Interviewer: A tryptophan on a helix of our target, a BON domain-containing protein from Pseudomonadota, sits amid the site facing an 89-residue minibinder.

The target sequence is: MKTMTSLTTLALAAALGLGSLASPAQAQTASSSEHSSSMGQAGSDAWITTKVKTELATTKGVSSTDISVQTVDGVVTLTGVLPTKVAVKKAVAAAQSIKGVKSVDDSGLKVK

The starting binder is: SIDEEIDEMVDREAERLMNRLKKGFPLQLESIKNKSSKEKKIALLFFGSIYLLSFIDIASKYKSEKKRDALLENIKKLYRFFDNEIENA

Predicted starting complex, target first:
């Protein structure tokens, strides 16, 4: 069935923003780690990133489009330029509230 | 207006993705039902990330803040659903 396969392929392609998530094997090979522990960690980091982005997007006074979010081994790095120190504190608090976050690196957040 | 035309296009994009989720996610769940708990959790982490990041991207395209915020609140319900599925896998 051509249409079902094509829709599934398009759904995987739409995830290009997550890097190599087009397939589990391809994504994990691109990360240069093939052990199941590293796939679990990569999946957990991607999920944390997603939840942090969602929380930032729903936090009033914080423009989530101004913030880049990256998670490595449970450490969330926030990068961007925000209008106030209050917005910075809100962004850090939103990221810290996410289950699985070990720490938040806010050294890349600047106030304009 | 141009803003209304953009929001109508974004509405259609959001609807298409929601239909893919409704149709595809049960099949994805079925495809992993006999996997180990660890394998299920990994798959659900990736499935959830793909859907939610796609919805977040769509929400950012709205010109209407009201429509954007409404979609984002629904996205929060969706990630709580995925958290529960991951926890119970």
């Amino acid at each position: 069935m051509k249409t079902m396969t094509s829709l599934t392929t398009l759904a995987l392609a739409a995830a290009l923003g997550l890097g190599s998530l087009a397939s589990p094997a391809q994504a994990q090979t691109a990360s240069s780690s093939e052990h199941s522990s590293s796939m679990g960690q990569a999946g957990s980091d991607a999920w944390i990133t997603t939840k942090v982005k969602t929380e930032l997007a729903t936090t009033k006074g914080v423009s989530s489009t101004d913030i880049s979010v990256q998670t490595v081994d449970g450490v969330v790095t926030l990068t961007g330029v925000l209008p106030t120190k209050v917005a910075v504190k809100k962004a850090v608090a939103a990221a810290q509230s996410i289950k699985g976050v070990k720490s938040v690196d806010d050294s890349g957040l600047k106030v304009k | 207006s141009i803003d209304e035309e953009i929001d109508e296009m974004v509405d259609r994009e959001a609807e298409r993705l929601m239909n893919r989720l409704k149709k595809g996610f049960p099949l994805q769940l079925e495809s992993i039902k006999n996997k180990s708990s660890k394998e299920k959790k990994i798959a659900l982490l990736f499935f959830g990330s793909i859907y939610l990041l796609s919805f977040i991207d769509i929400a950012s395209k709205y010109k209407s803040e009201k429509k954007r915020d409404a979609l984002l609140e629904n996205i929060k319900k969706l990630y709580r659903f995925f958290d529960n599925e991951i926890e119970n896998a």

How do they meet?

Designer: Binder helices 2 and 3 surround that tryptophan, target W47, and extend along its helix. All structures and binding effects here are computed, not measured. Each mutant is built on and compared with the best design so far, the reference.

Interviewer: Does I75S/I86H make this binder stickier to the target?

Designer: No, it is predicted to be less sticky. On binder helix 3, I86 rests against target W47 and I75 grazes target T54. The mutant cannot be placed reliably. Losing hydrophobic surface may be responsible, but neither mutation can be blamed alone.

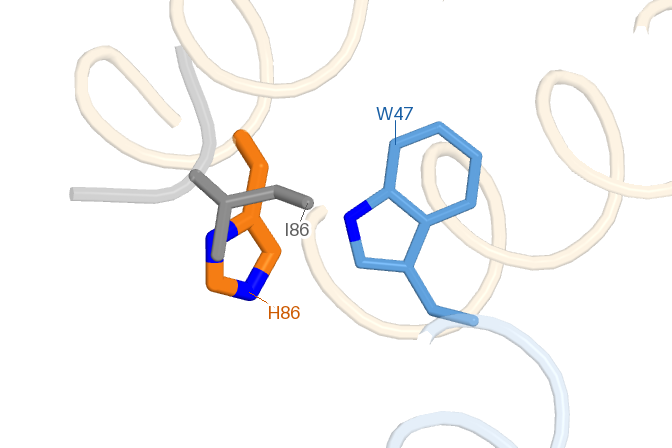
I86H beside target W47, with the old side chain gray, the new one orange and target residues blue. Here and below, any dashes link polar atoms that lie close in one sampled model; the text counts only contacts that most of the models share.

Interviewer: Assess whether L72H damages binding.

Designer: It doesn't; predicted binding is stable. This helix 3 histidine keeps leucine's contact with target A57, hydrogen-bonds to its backbone and reaches target T58. Binder E65 also gains a salt bridge to target K60. The extra contacts bring no clear benefit, so leucine stays.

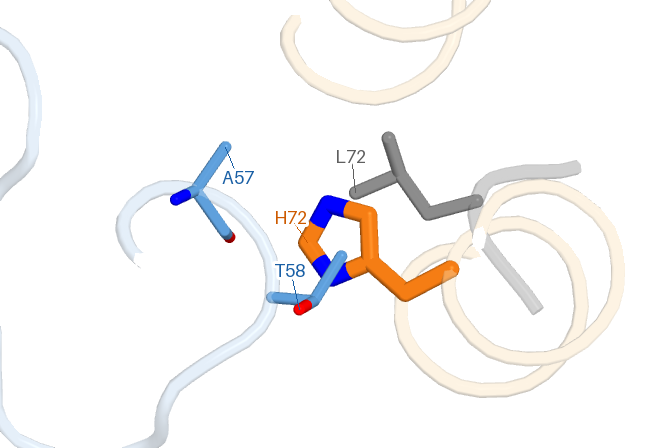
L72H beside target A57 and T58.

Interviewer: Following L52V, how does the binder compare with the reference?

Designer: It is predicted to bind far better and becomes the reference. Both side chains reach from helix 2 to target W47 and T50, but the binder shifts, bringing its I42 against target S36 and its L72 against target T58. The shorter valine may let the helices settle together more snugly.

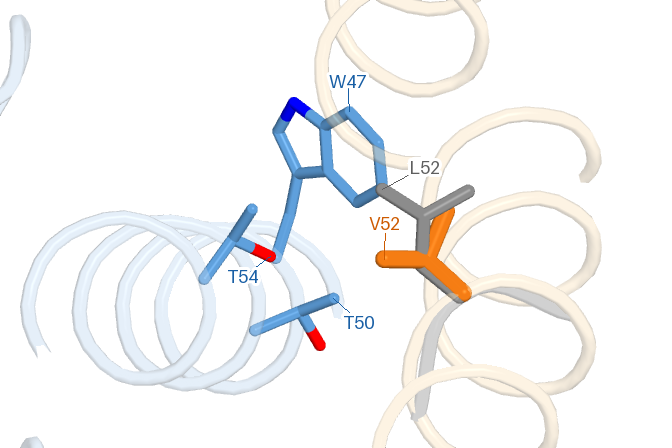
L52V with target W47, T50 and T54, the old binder overlaid on the new pose.

Interviewer: Would F46K/F47L hurt the binder's grip?

Designer: Yes, predicted binding weakens greatly, so both are dropped. On helix 2, binder F46 covers target M39, A42 and G43, whereas lysine finds no lasting contact. Binder position 47 has none either way. That makes the lost ring at 46 the likelier cause, though the pair doesn't separate them.

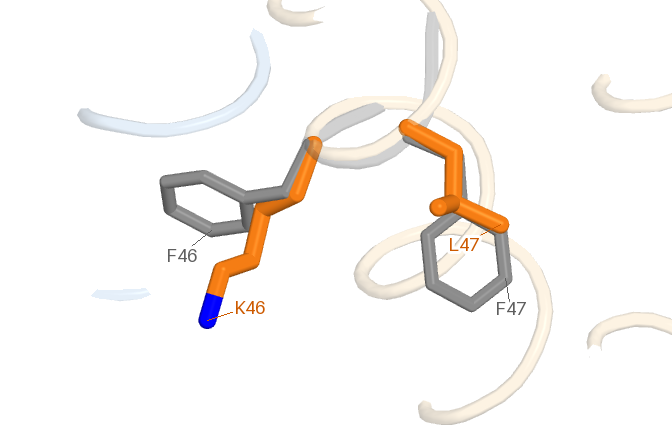
F46K/F47L, the old binder overlaid on the new pose.

Interviewer: Does F46I disrupt association with the target?

Designer: Yes, modelled association suffers. Isoleucine is hydrophobic, yet it also loses the phenylalanine's contacts, and binder S49 loses hydrogen bonds to target T50 and the W47 backbone. The small target residues here probably leave a shallow surface better covered by a broad ring.

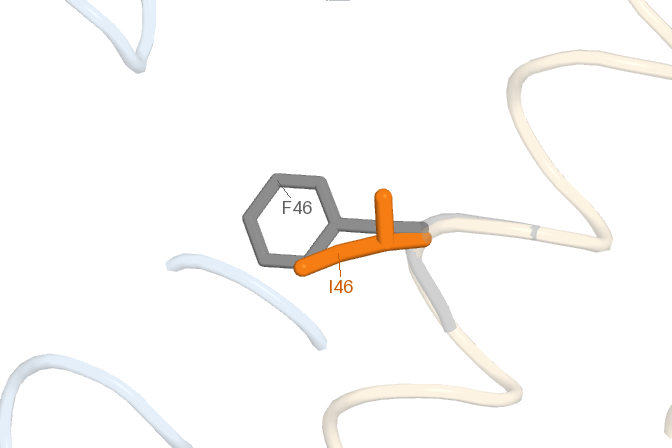
F46I, the old binder overlaid on the new pose.

Interviewer: How would binding shift with V52F/F81L?

Designer: It is expected to weaken. Binder F52 touches target W47 but loses T50, and hydrogen bonds rearrange elsewhere. Position 81, on binder helix 3, makes no consistent contact before or after. Crowding at 52 is plausible, although F81L may contribute.

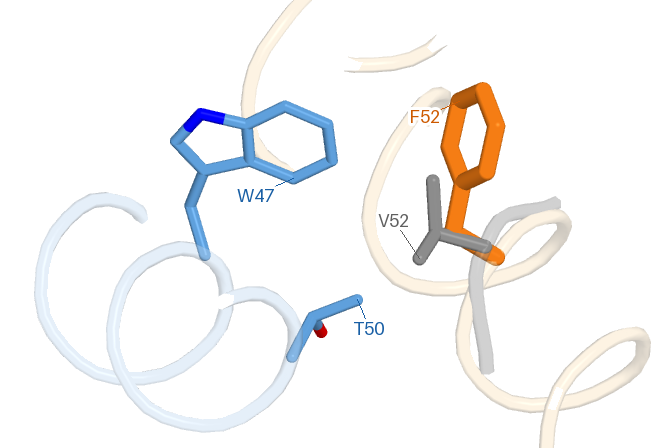
V52F with target W47 and T50, the old binder overlaid on the new pose.

Interviewer: Does L45K/I50A make the binder stickier?

Designer: Yes, it is predicted to be stickier, and both helix 2 mutations carry forward. Lysine keeps leucine's packing against target G43, S44 and W47 and adds a hydrogen bond to S44, as suits a hydrocarbon stem with a polar tip. Neither residue at binder position 50 steadily touches the target here, but the credit cannot be divided.

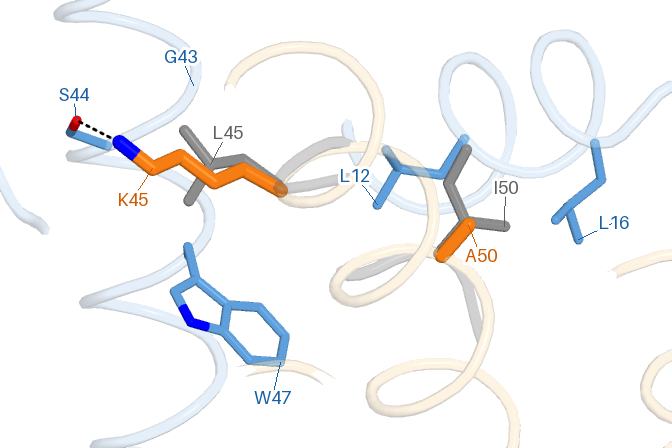
L45K/I50A with target L12, L16, G43, S44 and W47, the old binder overlaid on the new pose.

Interviewer: Assess whether F46K alone damages binding.

Designer: It does; computed binding suffers. Contacts with target M39, A42 and G43 disappear again, and binder I42 also leaves M39. So lysine is unfavorable even without F47L, probably because a flexible, charged chain covers this nonpolar patch poorly.

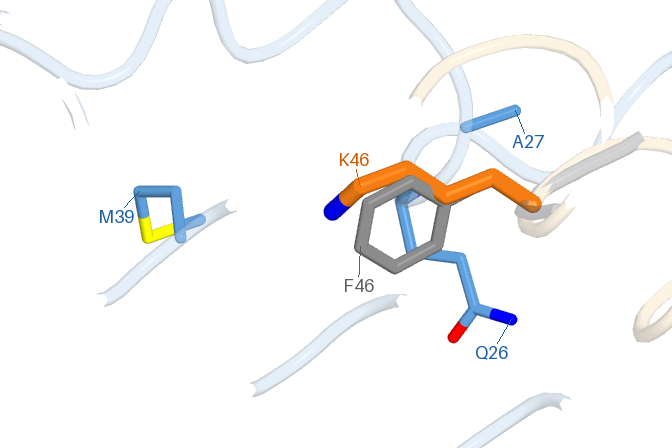
F46K with target Q26, A27 and M39, the old binder overlaid on the new pose.

Interviewer: Following Y79V, how does the binder compare?

Designer: It is predicted to bind better than the reference and replaces it. On helix 3, valine still lies against target W47, K51 and T54, giving up tyrosine's hydrogen bond to target E55. The binder adopts a different pose, so reduced bulk may permit a fit worth more than that bond.

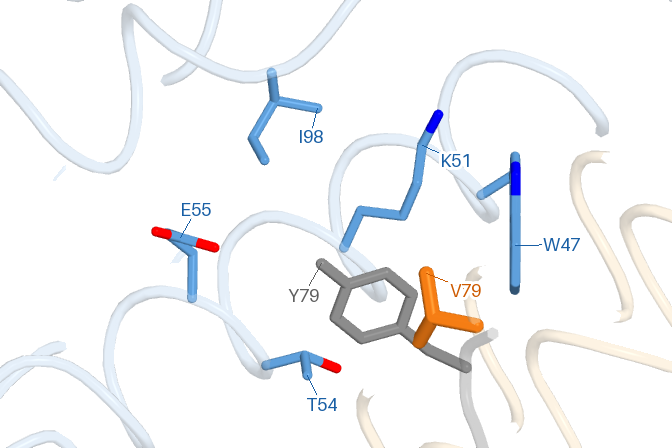
Y79V among target W47, K51, T54, E55 and I98.

Interviewer: Would V52Q hurt the grip?

Designer: Yes, it is expected to weaken binding, so valine stays. Glutamine still meets target W47 and T50, but binder V79 loses contact with W47. A longer, polar side chain seems ill-suited to this spot, where leucine also fares worse than valine.

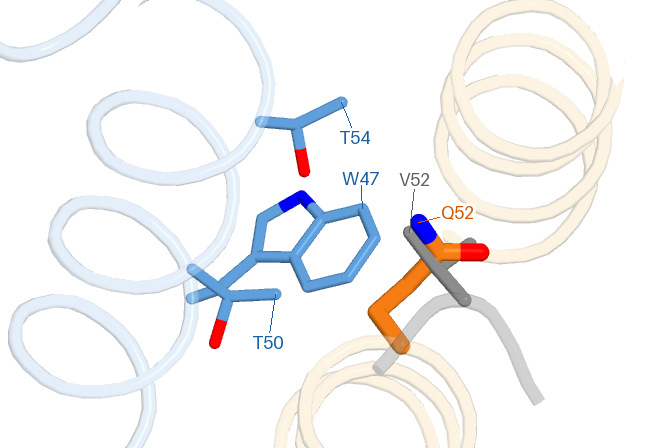
V52Q beside target W47, T50 and T54.

Interviewer: Does A50G disrupt association?

Designer: No, predicted association is essentially unaffected. In the current reference, binder A50 rests on target L18, while glycine only brushes target L12. That methyl contact appears dispensable, but with no gain, alanine remains.

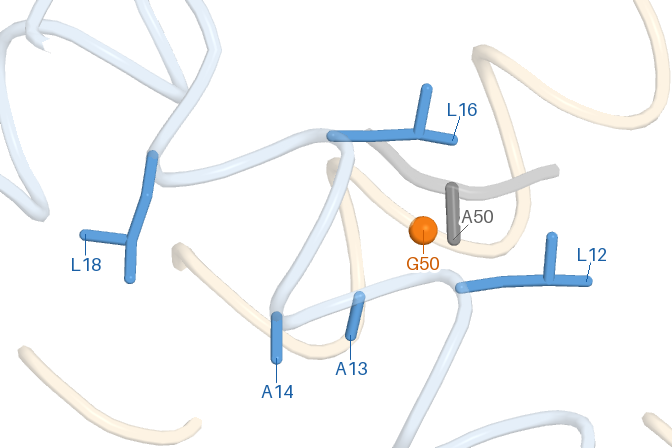
A50G near target L12, A13, A14, L16 and L18.

Interviewer: How would binding shift if the binder took on D57Y?

Designer: It would probably not shift, according to the prediction. Neither side chain at this helix 2 position holds a target contact. Binder S49 gains a hydrogen bond to the target W47 backbone, without evident benefit.

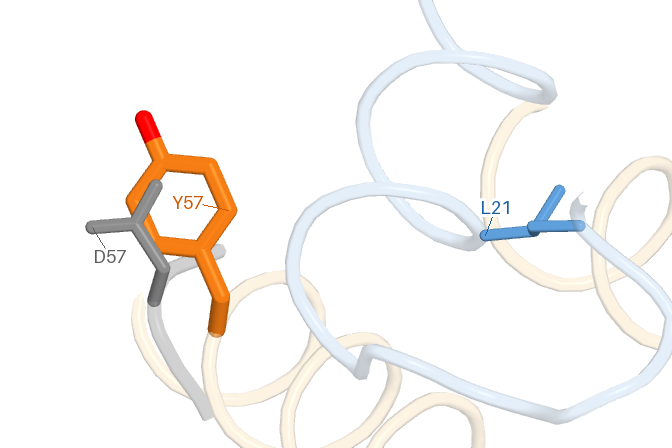
D57Y near target L21.

Interviewer: Does K45T make the binder stickier?

Designer: No, it is modelled as less sticky. Threonine touches target G43 and W47 and hydrogen-bonds to the G43 backbone, but loses both packing and hydrogen bonding with target S44. Binder F46 also slips off target A46. Lysine's reach probably matters, and it stays.

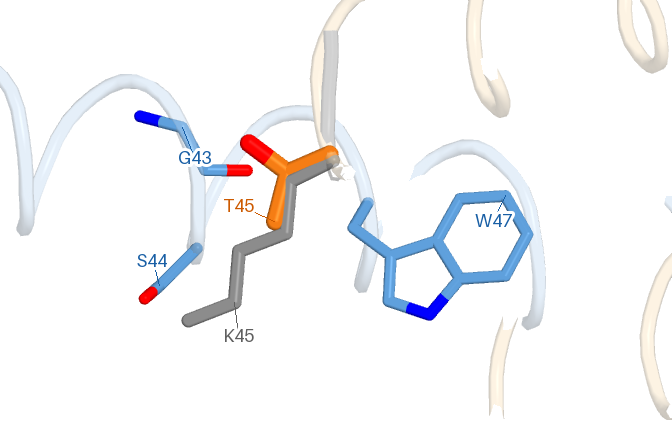
K45T with target G43, S44 and W47, the old binder overlaid on the new pose.

Interviewer: Assess whether E39W damages binding.

Designer: It doesn't; computed binding is stable. The helix 2 glutamate has no regular target partner, while tryptophan lies against target S36 and M39. Extra contact at this edge apparently adds little, so it isn't kept.

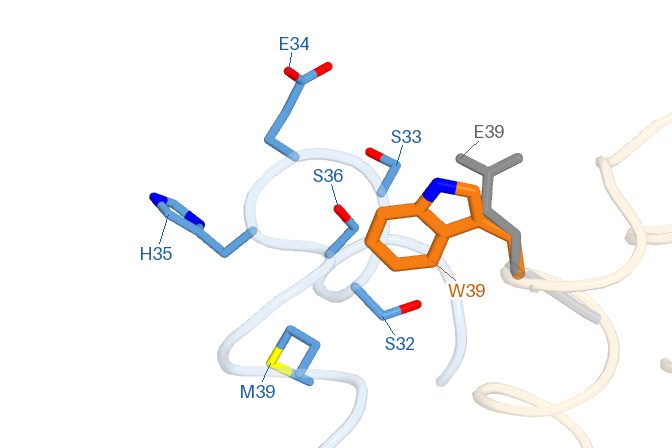
E39W with target S32 through S36 and M39, the old binder overlaid on the new pose.

Interviewer: Following S49A, how does the binder compare?

Designer: It is predicted to bind comparably. The helix 2 serine hydrogen-bonds to target T50 and the A46 backbone, whereas alanine only skims those residues and W47. The bonds may barely repay the cost of taking a hydroxyl out of water. Serine remains.

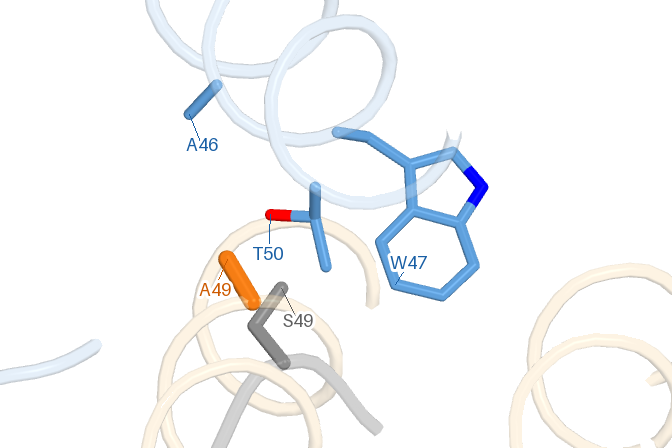
S49A beside target A46, W47 and T50.

Interviewer: Would D57R hurt the grip?

Designer: No, binding is expected to hold steady. Arginine, like aspartate, finds no lasting target contact, which may explain why even reversing the charge matters so little.

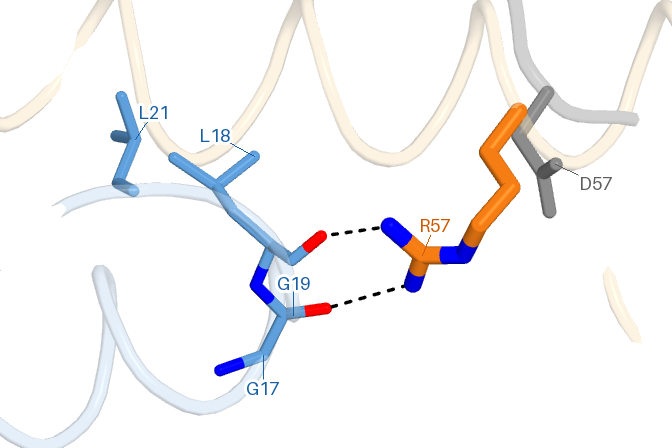
D57R near target G17, L18, G19 and L21.

Interviewer: Does F46N disrupt association?

Designer: Yes, predicted association is weakened. Binder F46 spans target M39, A42, G43 and A46, while asparagine merely grazes target P24 and G43 in a different pose. A small amide apparently cannot replace the ring's surface.

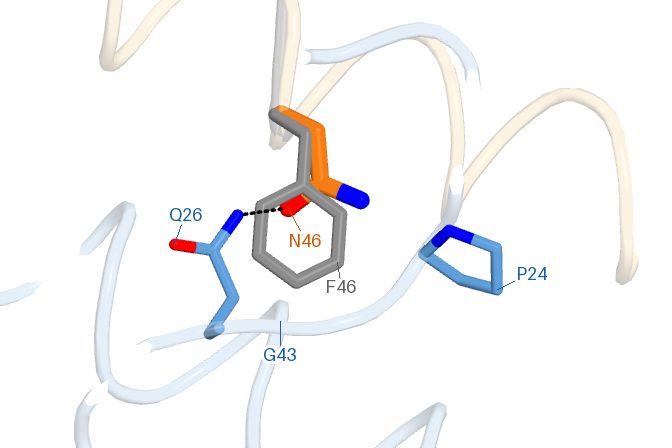
F46N with target P24, Q26 and G43, the old binder overlaid on the new pose.

Interviewer: Which design comes out best overall?

Designer: The one carrying L45K/I50A/L52V/Y79V. It is predicted to bind far better than the start, with a confidently modelled interface.

Its sequence is: SIDEEIDEMVDREAERLMNRLKKGFPLQLESIKNKSSKEKKIALKFFGSAYVLSFIDIASKYKSEKKRDALLENIKKLVRFFDNEIENA

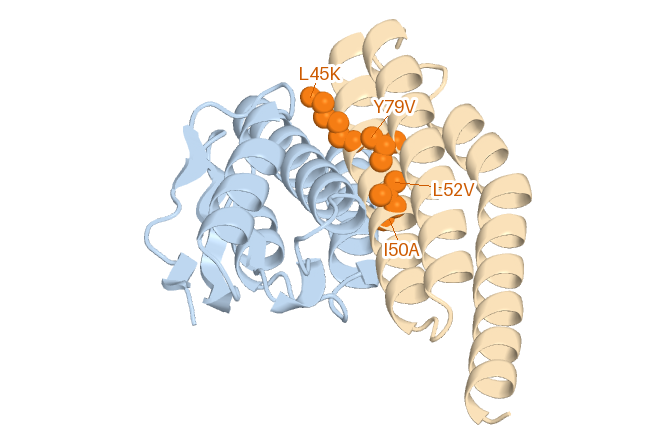
The final complex, with the target pale blue, the binder pale orange and side chains that differ from the start as orange spheres.

Interviewer: What does this target want from a binder?

Designer: The predictions favor a close-fitting collar around target W47, formed by binder K45, V52, V79, F82, D83 and I86. Compact, hydrophobic valine is preferred at 52 and 79. At 45, a long chain with a polar tip does well, though its advantage over leucine is seen only alongside I50A. Binder D83 hydrogen-bonds to target W47 and pairs with target K51, while binder L53 and I56 extend the packing along the target helix, but no mutant tests those three.

The predictions also favor phenylalanine at binder position 46, covering the patch around target G43. They argue against lysine, isoleucine or asparagine there, longer side chains at 52, threonine at 45, and making 75 and 86 polar together. The single changes at binder positions 39, 49, 50, 57 and 72 make little difference, which suggests that fit at the center counts for more than added contacts at the edges.